# Reading an Antibody Interface, One Edit at a Time

The target is a cupredoxin domain-containing protein from *Thalassomonas*; the binder is an antibody Fv, one heavy and one light variable domain. Every structure and every outcome here is computed, and no binding has been measured in a lab.

Target sequence: MKTITALASLGLLLLSGLASAKQVEVSIYKKKFTPQQVVIAPGDTVIWRNKEKRQYHNVWFKQFSKEEPDIFFPGETFEQRFDKEGTYPYECGPHPKMTGTVIVKAG

Starting design, heavy then light: VH: QVQLVQSGGEVKKPGASVKVSCKASGYTFTNYGISWVRQAPGQGLEWMGWIVINVGLTNYEQKFQGRVTMTTDTSTGTAYMELRSLTSDDTAVYYCARIERVRIGRKITLVIEVWGQGTTVTVSS VL: DIQLTQSPDSLAVSLGERATINCKSSQSFLFDKYIANYPAWYQQKPGQPPKLLIYWASVRASGVPDRFSGSGSGTDFTLTISSLQAEDVAVYYCQQLDMTLYTFGGGTKVDIK

The two are predicted to dock like this:
């Protein structure tokens, strides 16, 4: 009963409802994804933020899409919601050794 | 309509600072970058730097590093450029301009099409 | 960083004649699978902010008359006004996009002879 009141403070960024999806940020700097691995729940969103000064990047889930996504410049972001449990490895197409993983599992 | 409206002209003494505002309207302010460019009387355009608004990332031209600060207030959709330790060489018209993404085929480029009206800053003894 | 050199610094052209403005970059413009940083060209009249004429070396911005064209490759790019009109008296700037940097050429003043 009172645990829902604590969730209201967690939902501070969700102005229109009680739905509580979390957003997790991955920083891109010096050709690395940090953290390299994130664990989230179904319905959560991951935000990649390009913190480079002069380097463009993308986030390509090659196993799930043959089409390489657009690059984004320093200061730009890429967002992806994950609805299905699984392991989602990705790389930067311009820099194939830049890799990361999103793990989606129920808590 | 997409517009950038700048603060009015200013007269400053050497050693002072100036802070020029640039109010954006007609678009989602946080989706674009703002570039600052100045032009001394009778001279060409001189790029000063730019700010990516959603993260506050700045990139300043080397000659201005240490003297310039570019900021934003996202609640008002306003960008600011502050230049410190003014000399008579800083007398110029100061412009803000919006950086826009353009797709051409599969490639991305950045362009500047929307400019503020300019703010004249006069530094005199 | 990249330097842009415009030539000439000024030129006088009779009404209806061709004006040619050159822009030379110290480095080749970045062109790869993902981006193309070809130059833009701007027109500036006294007391006005710059106006975009050409971007991506050769693409006219909206509302720009057909007499304005851009061309070039490598480090050498050109703005051409095929038939100069009185309203074309202005200073013209080339601009280089370098992912996060914008660099202007020194400008070319075009006057009527």
């Amino acid at each position: 009963m009172k645990t829902i009141t604590a969730l209201a403070s967690l939902g501070l960024l969700l102005l229109s409802g009680l739905a509580s999806a979390k957003q997790v940020e991955v920083s891109i700097y010096k050709k690395k994804f940090t953290p390299q691995q994130v664990v989230i729940a179904p319905g959560d969103t991951v935000i990649w933020r390009n913190k480079e000064k002069r380097q463009y990047h993308n986030v390509w889930f090659k196993q799930f899409s043959k089409e390489e996504p657009d690059i984004f410049f320093p200061g730009e972001t890429f967002e992806q919601r994950f609805d299905k449990e699984g392991t989602y490895p990705y790389e930067c197409g311009p820099h194939p050794k830049m890799t990361g993983t999103v793990i989606v599992k129920a808590g | 309509q997409v517009q950038l409206v700048q603060s009015g002209g200013e007269v400053k003494k050497p050693g002072a600072s100036v802070k020029v505002s640039c109010k954006a309207s007609g678009y989602t302010f946080t989706n674009y970058g703002i570039s600052w460019v100045r032009q001394a009387p009778g001279q060409g355009l001189e790029w000063m730097g730019w700010i990516v608004i959603n993260v506050g990332l700045t990139n300043y031209e080397q000659k201005f590093q240490g003297r310039v600060t570019m900021t934003t207030d996202t609640s008002t959709g306003t960008a600011y450029m502050e230049l410190r330790s003014l000399t008579s060489d800083d007398t110029a018209v100061y412009y803000c301009a919006r950086i826009e993404r353009v797709r051409i085929g599969r490639k991305i480029t950045l362009v500047i099409e929307v400019w503020g009206q300019g703010t004249t800053v006069t530094v005199s003894s | 960083d990249i330097q842009l050199t415009q030539s000439p610094d000024s030129l006088a052209v009779s009404l209806g004649e061709r004006a040619t403005i050159n822009c030379k970059s110290s480095q080749s413009f970045l062109f790869d699978k993902y981006i193309a940083n070809y130059p833009a060209w701007y027109q500036q009249k006294p007391g006005q902010p710059p106006k975009l004429l050409i971007y991506w070396a050769s693409v006219r911005a909206s509302g720009v008359p057909d007499r304005f064209s851009g061309s070039g490759s490598g480090t050498d790019f050109t703005l051409t006004i095929s038939s100069l009109q009185a309203e074309d008296v202005a200073v013209y700037y080339c601009q280089q996009l370098d992912m996060t940097l914008y660099t202007f050429g020194g400008g070319t003043k075009v006057d009527i002879k």

Residues are numbered straight along each chain, not by an antibody scheme.

The starting design sits across the target's 49–56 stretch, its E67–G75 loop and nearby E76 and P94. Three heavy arginines face acids: R101 meets E76, R103 meets D70 and R106 meets E67. Beside them, heavy I108 and L110 cover the greasy patch of I71 and F73. On the light chain, Y34 lies against Y56, E68, I71 and P94 and hydrogen bonds to E68, while I35 touches Y56 and F73. Light D98 pairs with R54.

Each design below changes two residues of the parent, the best design so far.

## 1. Heavy I108->V and light Y34->M

Heavy I108 rests on target I71 and F73. Light Y34 touches Y56, E68, I71 and P94, with a hydrogen bond to E68.

This design is predicted to bind more weakly, so the starting design stays the parent. The model cannot place either new side chain reliably. One likely factor is that methionine, though greasy, cannot replace tyrosine's hydrogen bond to E68.

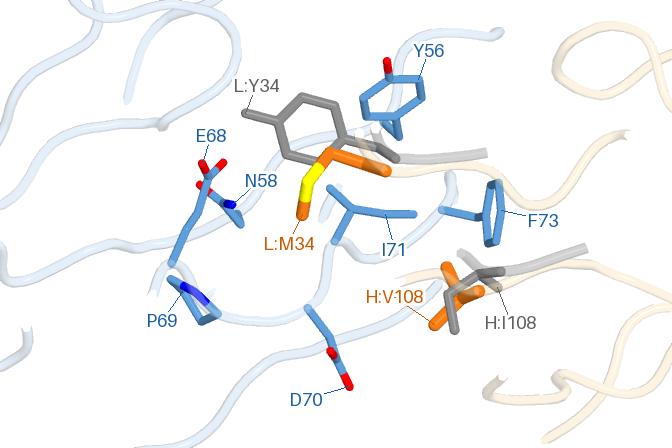
Light Y34->M and heavy I108->V near target Y56, E68, I71 and F73, with old side chains gray, new ones orange and the target blue. Here and below, any dashes link polar atoms that lie close in one sampled model; a bond that most other predictions lack is treated as absent in the text.

## 2. Heavy L57->G and light Y34->D

Heavy L57 lies against target P74, and light Y34 holds the contacts just described.

Computed binding goes down by a large margin, and the parent is unchanged. Neither new residue has a trustworthy position. Aspartate may suffer from sharing its negative charge with nearby E68, but glycine also strips away leucine's side chain, and the two effects cannot be separated.

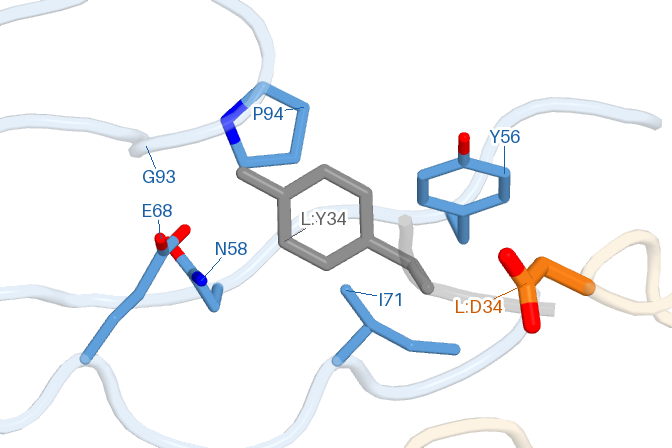
Light Y34->D, laid onto the parent's pose, near target Y56, E68, I71 and P94.

## 3. Heavy I108->L and light D98->K

Heavy I108 covers I71 and F73; light D98 forms a salt bridge with target R54.

By the model, this design is about as likely to bind as the parent, which is kept. L108 still covers I71 and F73, probably because leucine matches isoleucine in size and greasiness. K98 finds no lasting partner. Light M99 loses Y56, while heavy V52, N54 and L57 gain contacts with P74, the backbone of G75 and K53 respectively.

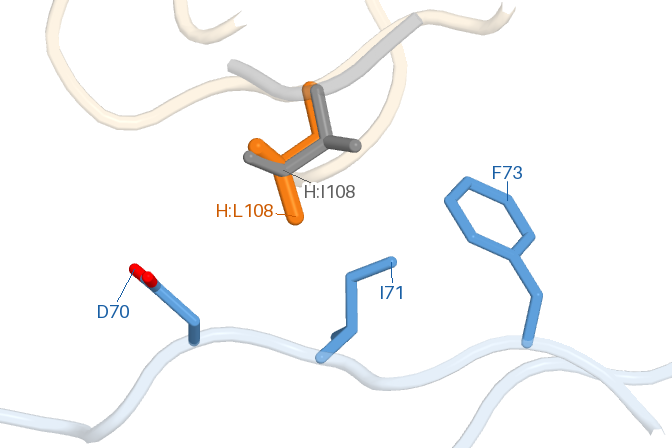
Heavy I108->L near target D70, I71 and F73.

## 4. Heavy V52->I and light I35->F

Heavy V52 touches target G75, and light I35 touches Y56 and F73.

The design is expected to be a weaker binder, and neither edit is carried forward. Yet I52 still meets G75, and F35 still meets Y56 and F73. The listed contacts do not explain the drop.

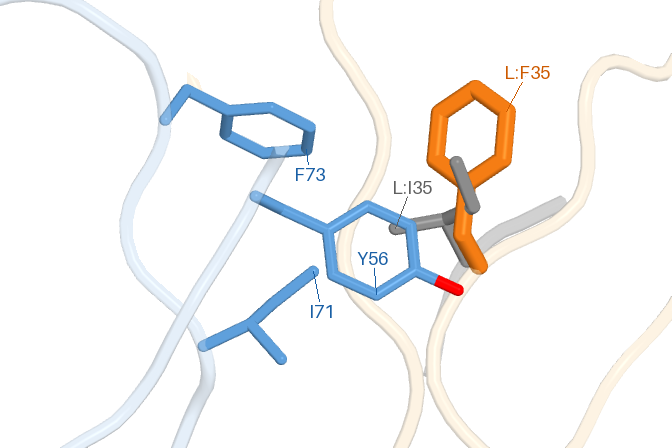
Light I35->F near target Y56, I71 and F73.

## 5. Heavy I108->R and light Y34->K

These are the heavy residue over I71 and F73 and the light tyrosine beside Y56, E68, I71 and P94.

The model makes this design much less likely to bind, and the parent stands. Neither long, positive side chain settles into a dependable position. A charged group is probably a poor match for the greasy surface of I71 and F73, though the pair leaves open how much each edit costs.

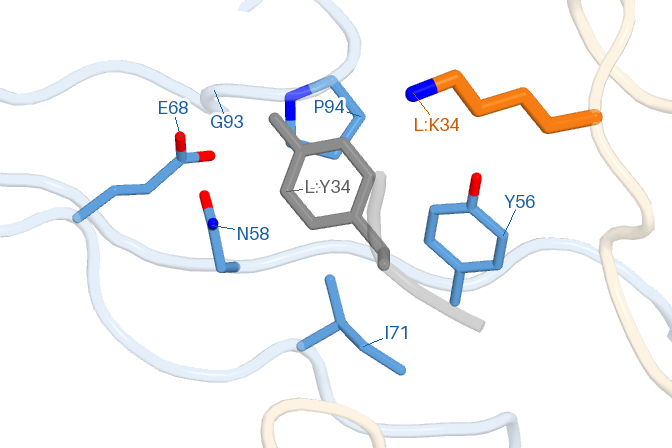
Light Y34->K, laid onto the parent's pose, near target Y56, E68, I71 and P94.

## 6. Heavy L110->F and light Y34->I

Heavy L110 lies on target F73. Light Y34 again supplies its broad contact and its hydrogen bond to E68.

Predicted binding is far weaker, so both edits are dropped. The model is unsure where either new side chain goes. Isoleucine is greasy but has no polar group to offer E68, which may contribute; the effect of F110 remains unknown.

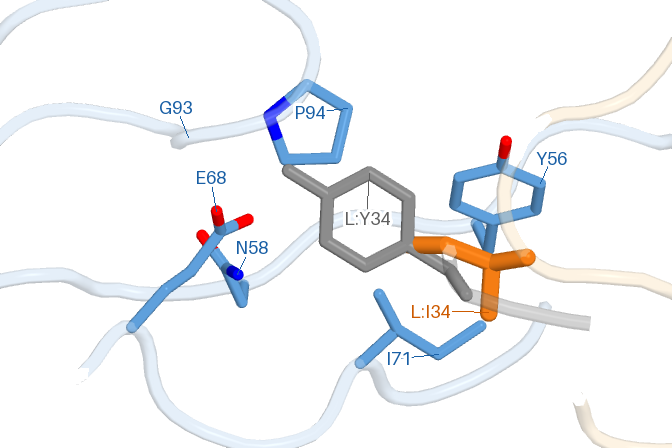
Light Y34->I near target Y56, E68, I71 and P94.

## 7. Heavy N59->H and heavy R106->Q

Heavy N59 only grazes target K53, while heavy R106 forms a salt bridge with E67.

Computed binding hardly moves, and the parent is retained. H59 makes slight contact with K53 and P74. Q106 has no lasting contact, as might be expected once the positive charge facing E67 is gone. Losing that salt bridge carries no visible net cost in this pair.

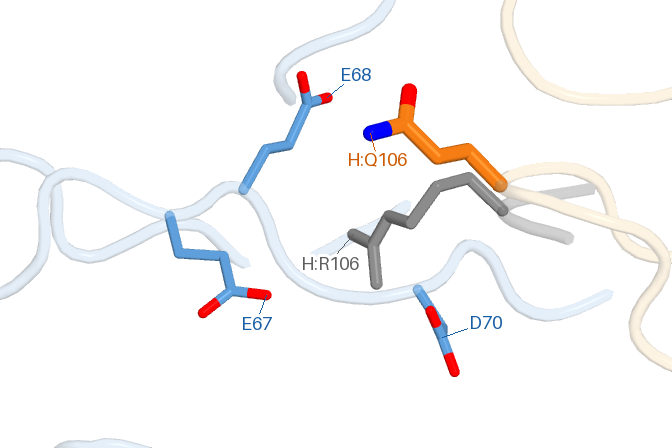
Heavy R106->Q near target E67, E68 and D70.

## 8. Light D32->S and light Y34->N

Light D32 hydrogen bonds to target Y56, close to where Y34 makes its contacts with Y56, E68, I71 and P94.

This design is expected to be a far weaker binder, and the parent does not change. Neither replacement can be placed with confidence. Asparagine is polar but much smaller than tyrosine and has no aromatic ring, so it probably cannot cover the same surface.

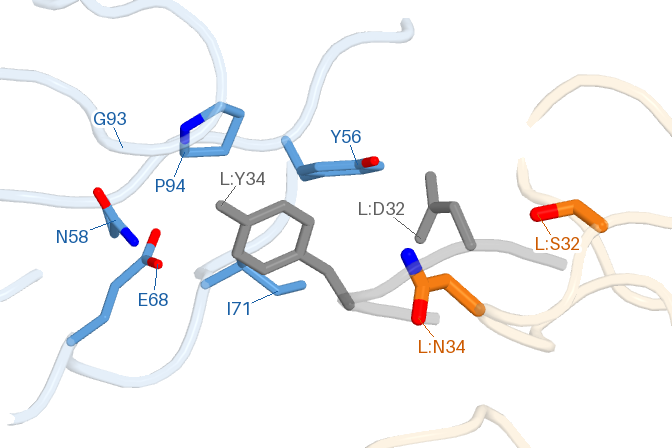
Light Y34->N and D32->S, laid onto the parent's pose, near target Y56, E68, I71 and P94.

## 9. Light I35->L and light A57->G

Light I35 touches target Y56 and F73. Light A57 has no lasting target contact.

The prediction is roughly level with the parent, which remains in place. L35 keeps both contacts, plausibly because it is as greasy and as large as isoleucine, and G57 touches nothing, like the alanine before it. The unedited heavy R106 loses its salt bridge with E67, again without a clear net penalty.

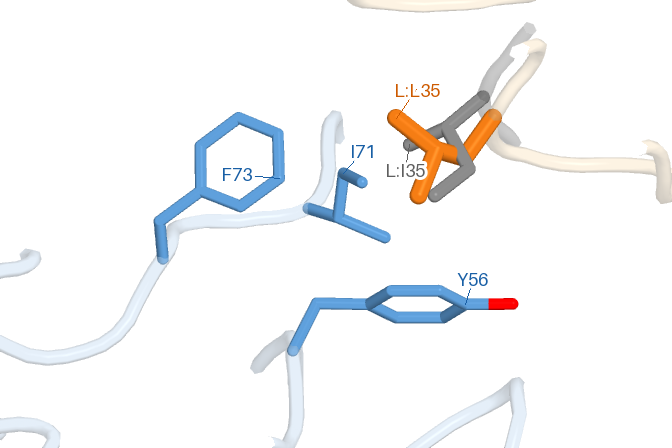
Light I35->L near target Y56, I71 and F73.

## 10. Heavy R103->H and light I35->P

Heavy R103 forms a salt bridge with target D70, and light I35 sits against Y56 and F73.

Computed binding falls steeply, and the parent survives intact. Neither new residue has a reliable position. Histidine is often uncharged and so is a less dependable partner for D70, but proline's rigidity could equally be to blame.

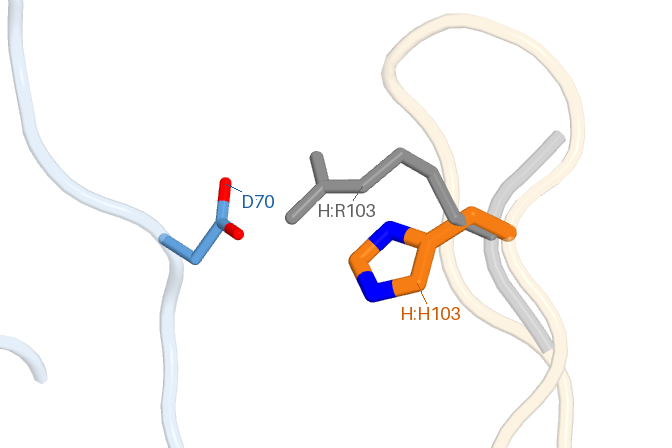
Heavy R103->H, laid onto the parent's pose, near target D70.

## 11. Light I35->V and light T100->M

Light I35 touches Y56 and F73. Light T100 hydrogen bonds to the backbone of target K53 and rests on P74.

This design is predicted to bind more tightly and becomes the parent, carrying V35 and M100 forward. V35 keeps both old contacts; M100 covers R54, F73 and P74. Methionine's longer, greasier side chain may help there, though the edits are not tested apart. Heavy L57, T58 and N59 gain contacts with K53, while light D98 loses its salt bridge with R54 and M99 loses Y56.

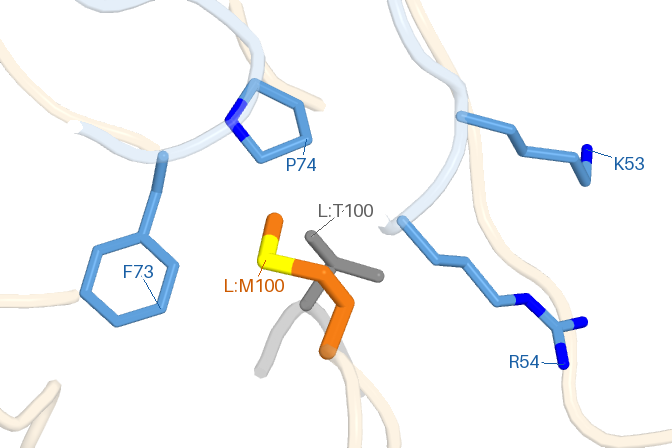
Light T100->M near target K53, R54, F73 and P74.

## 12. Heavy G33->Y and light L97->F

In the parent, neither heavy G33 nor light L97 has a lasting contact with the target.

Computed binding goes up, and Y33 and F97 join the parent. Y33 hydrogen bonds to the backbone of P74 and touches E76, while F97 reaches F73. Two larger aromatic side chains likely add useful contact, in shares that cannot be assigned. Heavy L57 and T58 lose their contacts with K53, and N59 loses a hydrogen bond to R54.

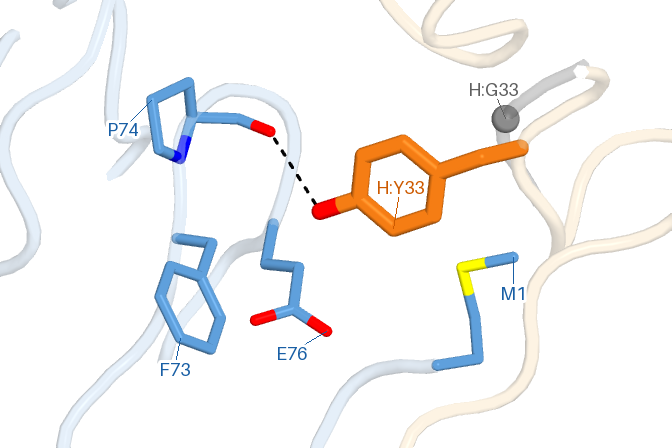
Heavy G33->Y near target F73, P74 and E76.

## 13. Heavy R106->S and light Y34->W

Heavy R106 pairs with target E67; light Y34 has its familiar contacts with Y56, E68, I71 and P94.

The model expects a weaker binder, so the parent keeps both original residues. W34 retains all of tyrosine's listed contacts, including the hydrogen bond to E68. S106 has no lasting contact, and heavy I108 loses D70. The missing charge opposite E67 may matter, but tryptophan's extra bulk could too.

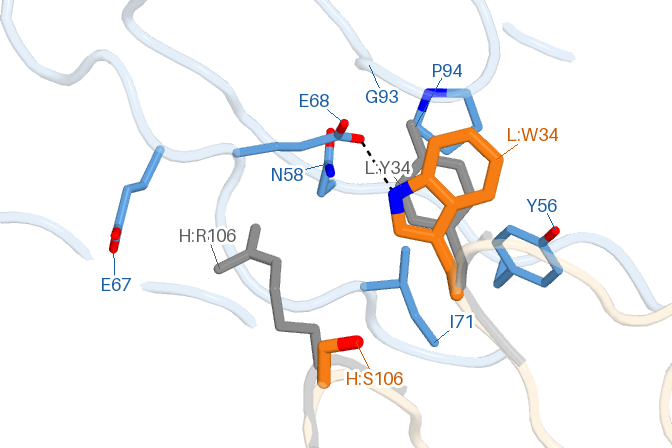
Light Y34->W and heavy R106->S near target Y56, E67, E68 and I71.

## 14. Heavy V52->Q and heavy V55->D

Heavy V52 touches target G75, and V55 has only slight contact with R49 and G75.

This design is more likely to bind, by the model, and it replaces the parent with both edits in place. Q52 still touches G75 and adds a hydrogen bond to its backbone. D55 forms a salt bridge with R49, a natural match of opposite charges. The gain belongs to the pair.

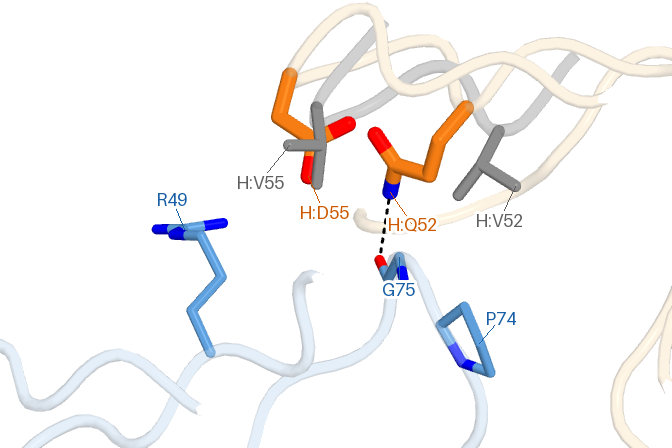
Heavy V52->Q and V55->D near target R49, P74 and G75.

## The best design

This last design is the best of the series, and its predicted binding is far stronger than that of the starting design. It carries heavy Y33, Q52 and D55 and light V35, F97 and M100.

Final design, heavy then light: VH: QVQLVQSGGEVKKPGASVKVSCKASGYTFTNYYISWVRQAPGQGLEWMGWIQINDGLTNYEQKFQGRVTMTTDTSTGTAYMELRSLTSDDTAVYYCARIERVRIGRKITLVIEVWGQGTTVTVSS VL: DIQLTQSPDSLAVSLGERATINCKSSQSFLFDKYVANYPAWYQQKPGQPPKLLIYWASVRASGVPDRFSGSGSGTDFTLTISSLQAEDVAVYYCQQFDMMLYTFGGGTKVDIK

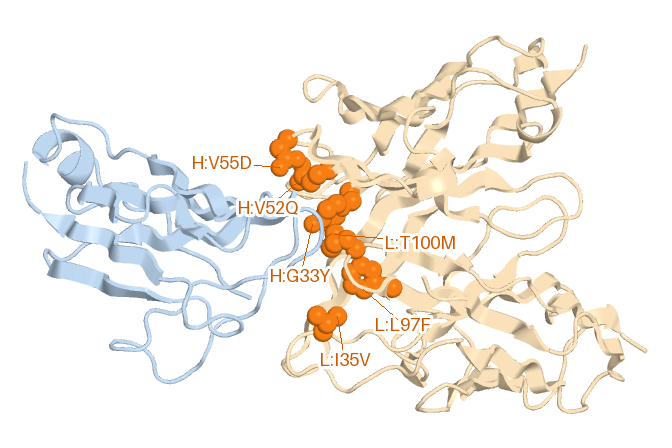
The whole final complex, with the target pale blue, the binder pale orange and the changed side chains as orange spheres.

## What this target wants from a binder

The predictions favor a greasy center ringed by matched charges. Around target I71 and F73, heavy I108 and L110 and light V35, F97 and M100 supply the greasy surface. At heavy 108, leucine looks tolerable, while valine and arginine appear only in weaker designs. At light 35, valine and leucine look acceptable; phenylalanine and proline come with losses, each beside a second edit.

Light Y34 is the position to treat most carefully. All six replacements appear in designs predicted to be weaker, though never alone. The safest reading is to keep the tyrosine, which combines an aromatic ring with a hydrogen bond to E68.

Around the edge, the model favors positive heavy side chains facing acids: R101 toward E76 and R103 toward D70. R106 toward E67 is less clear-cut, since glutamine there is roughly neutral and serine comes with a loss. Opposite target R49, negative D55 is favored, alongside a polar Q52 at G75. Y33 adds an aromatic contact near P74 and E76.

What to avoid, on these predictions, is charge over the greasy patch, proline at light 35 and any casual change to Y34. Matching contacts are no guarantee either: some weaker designs keep nearly all of theirs.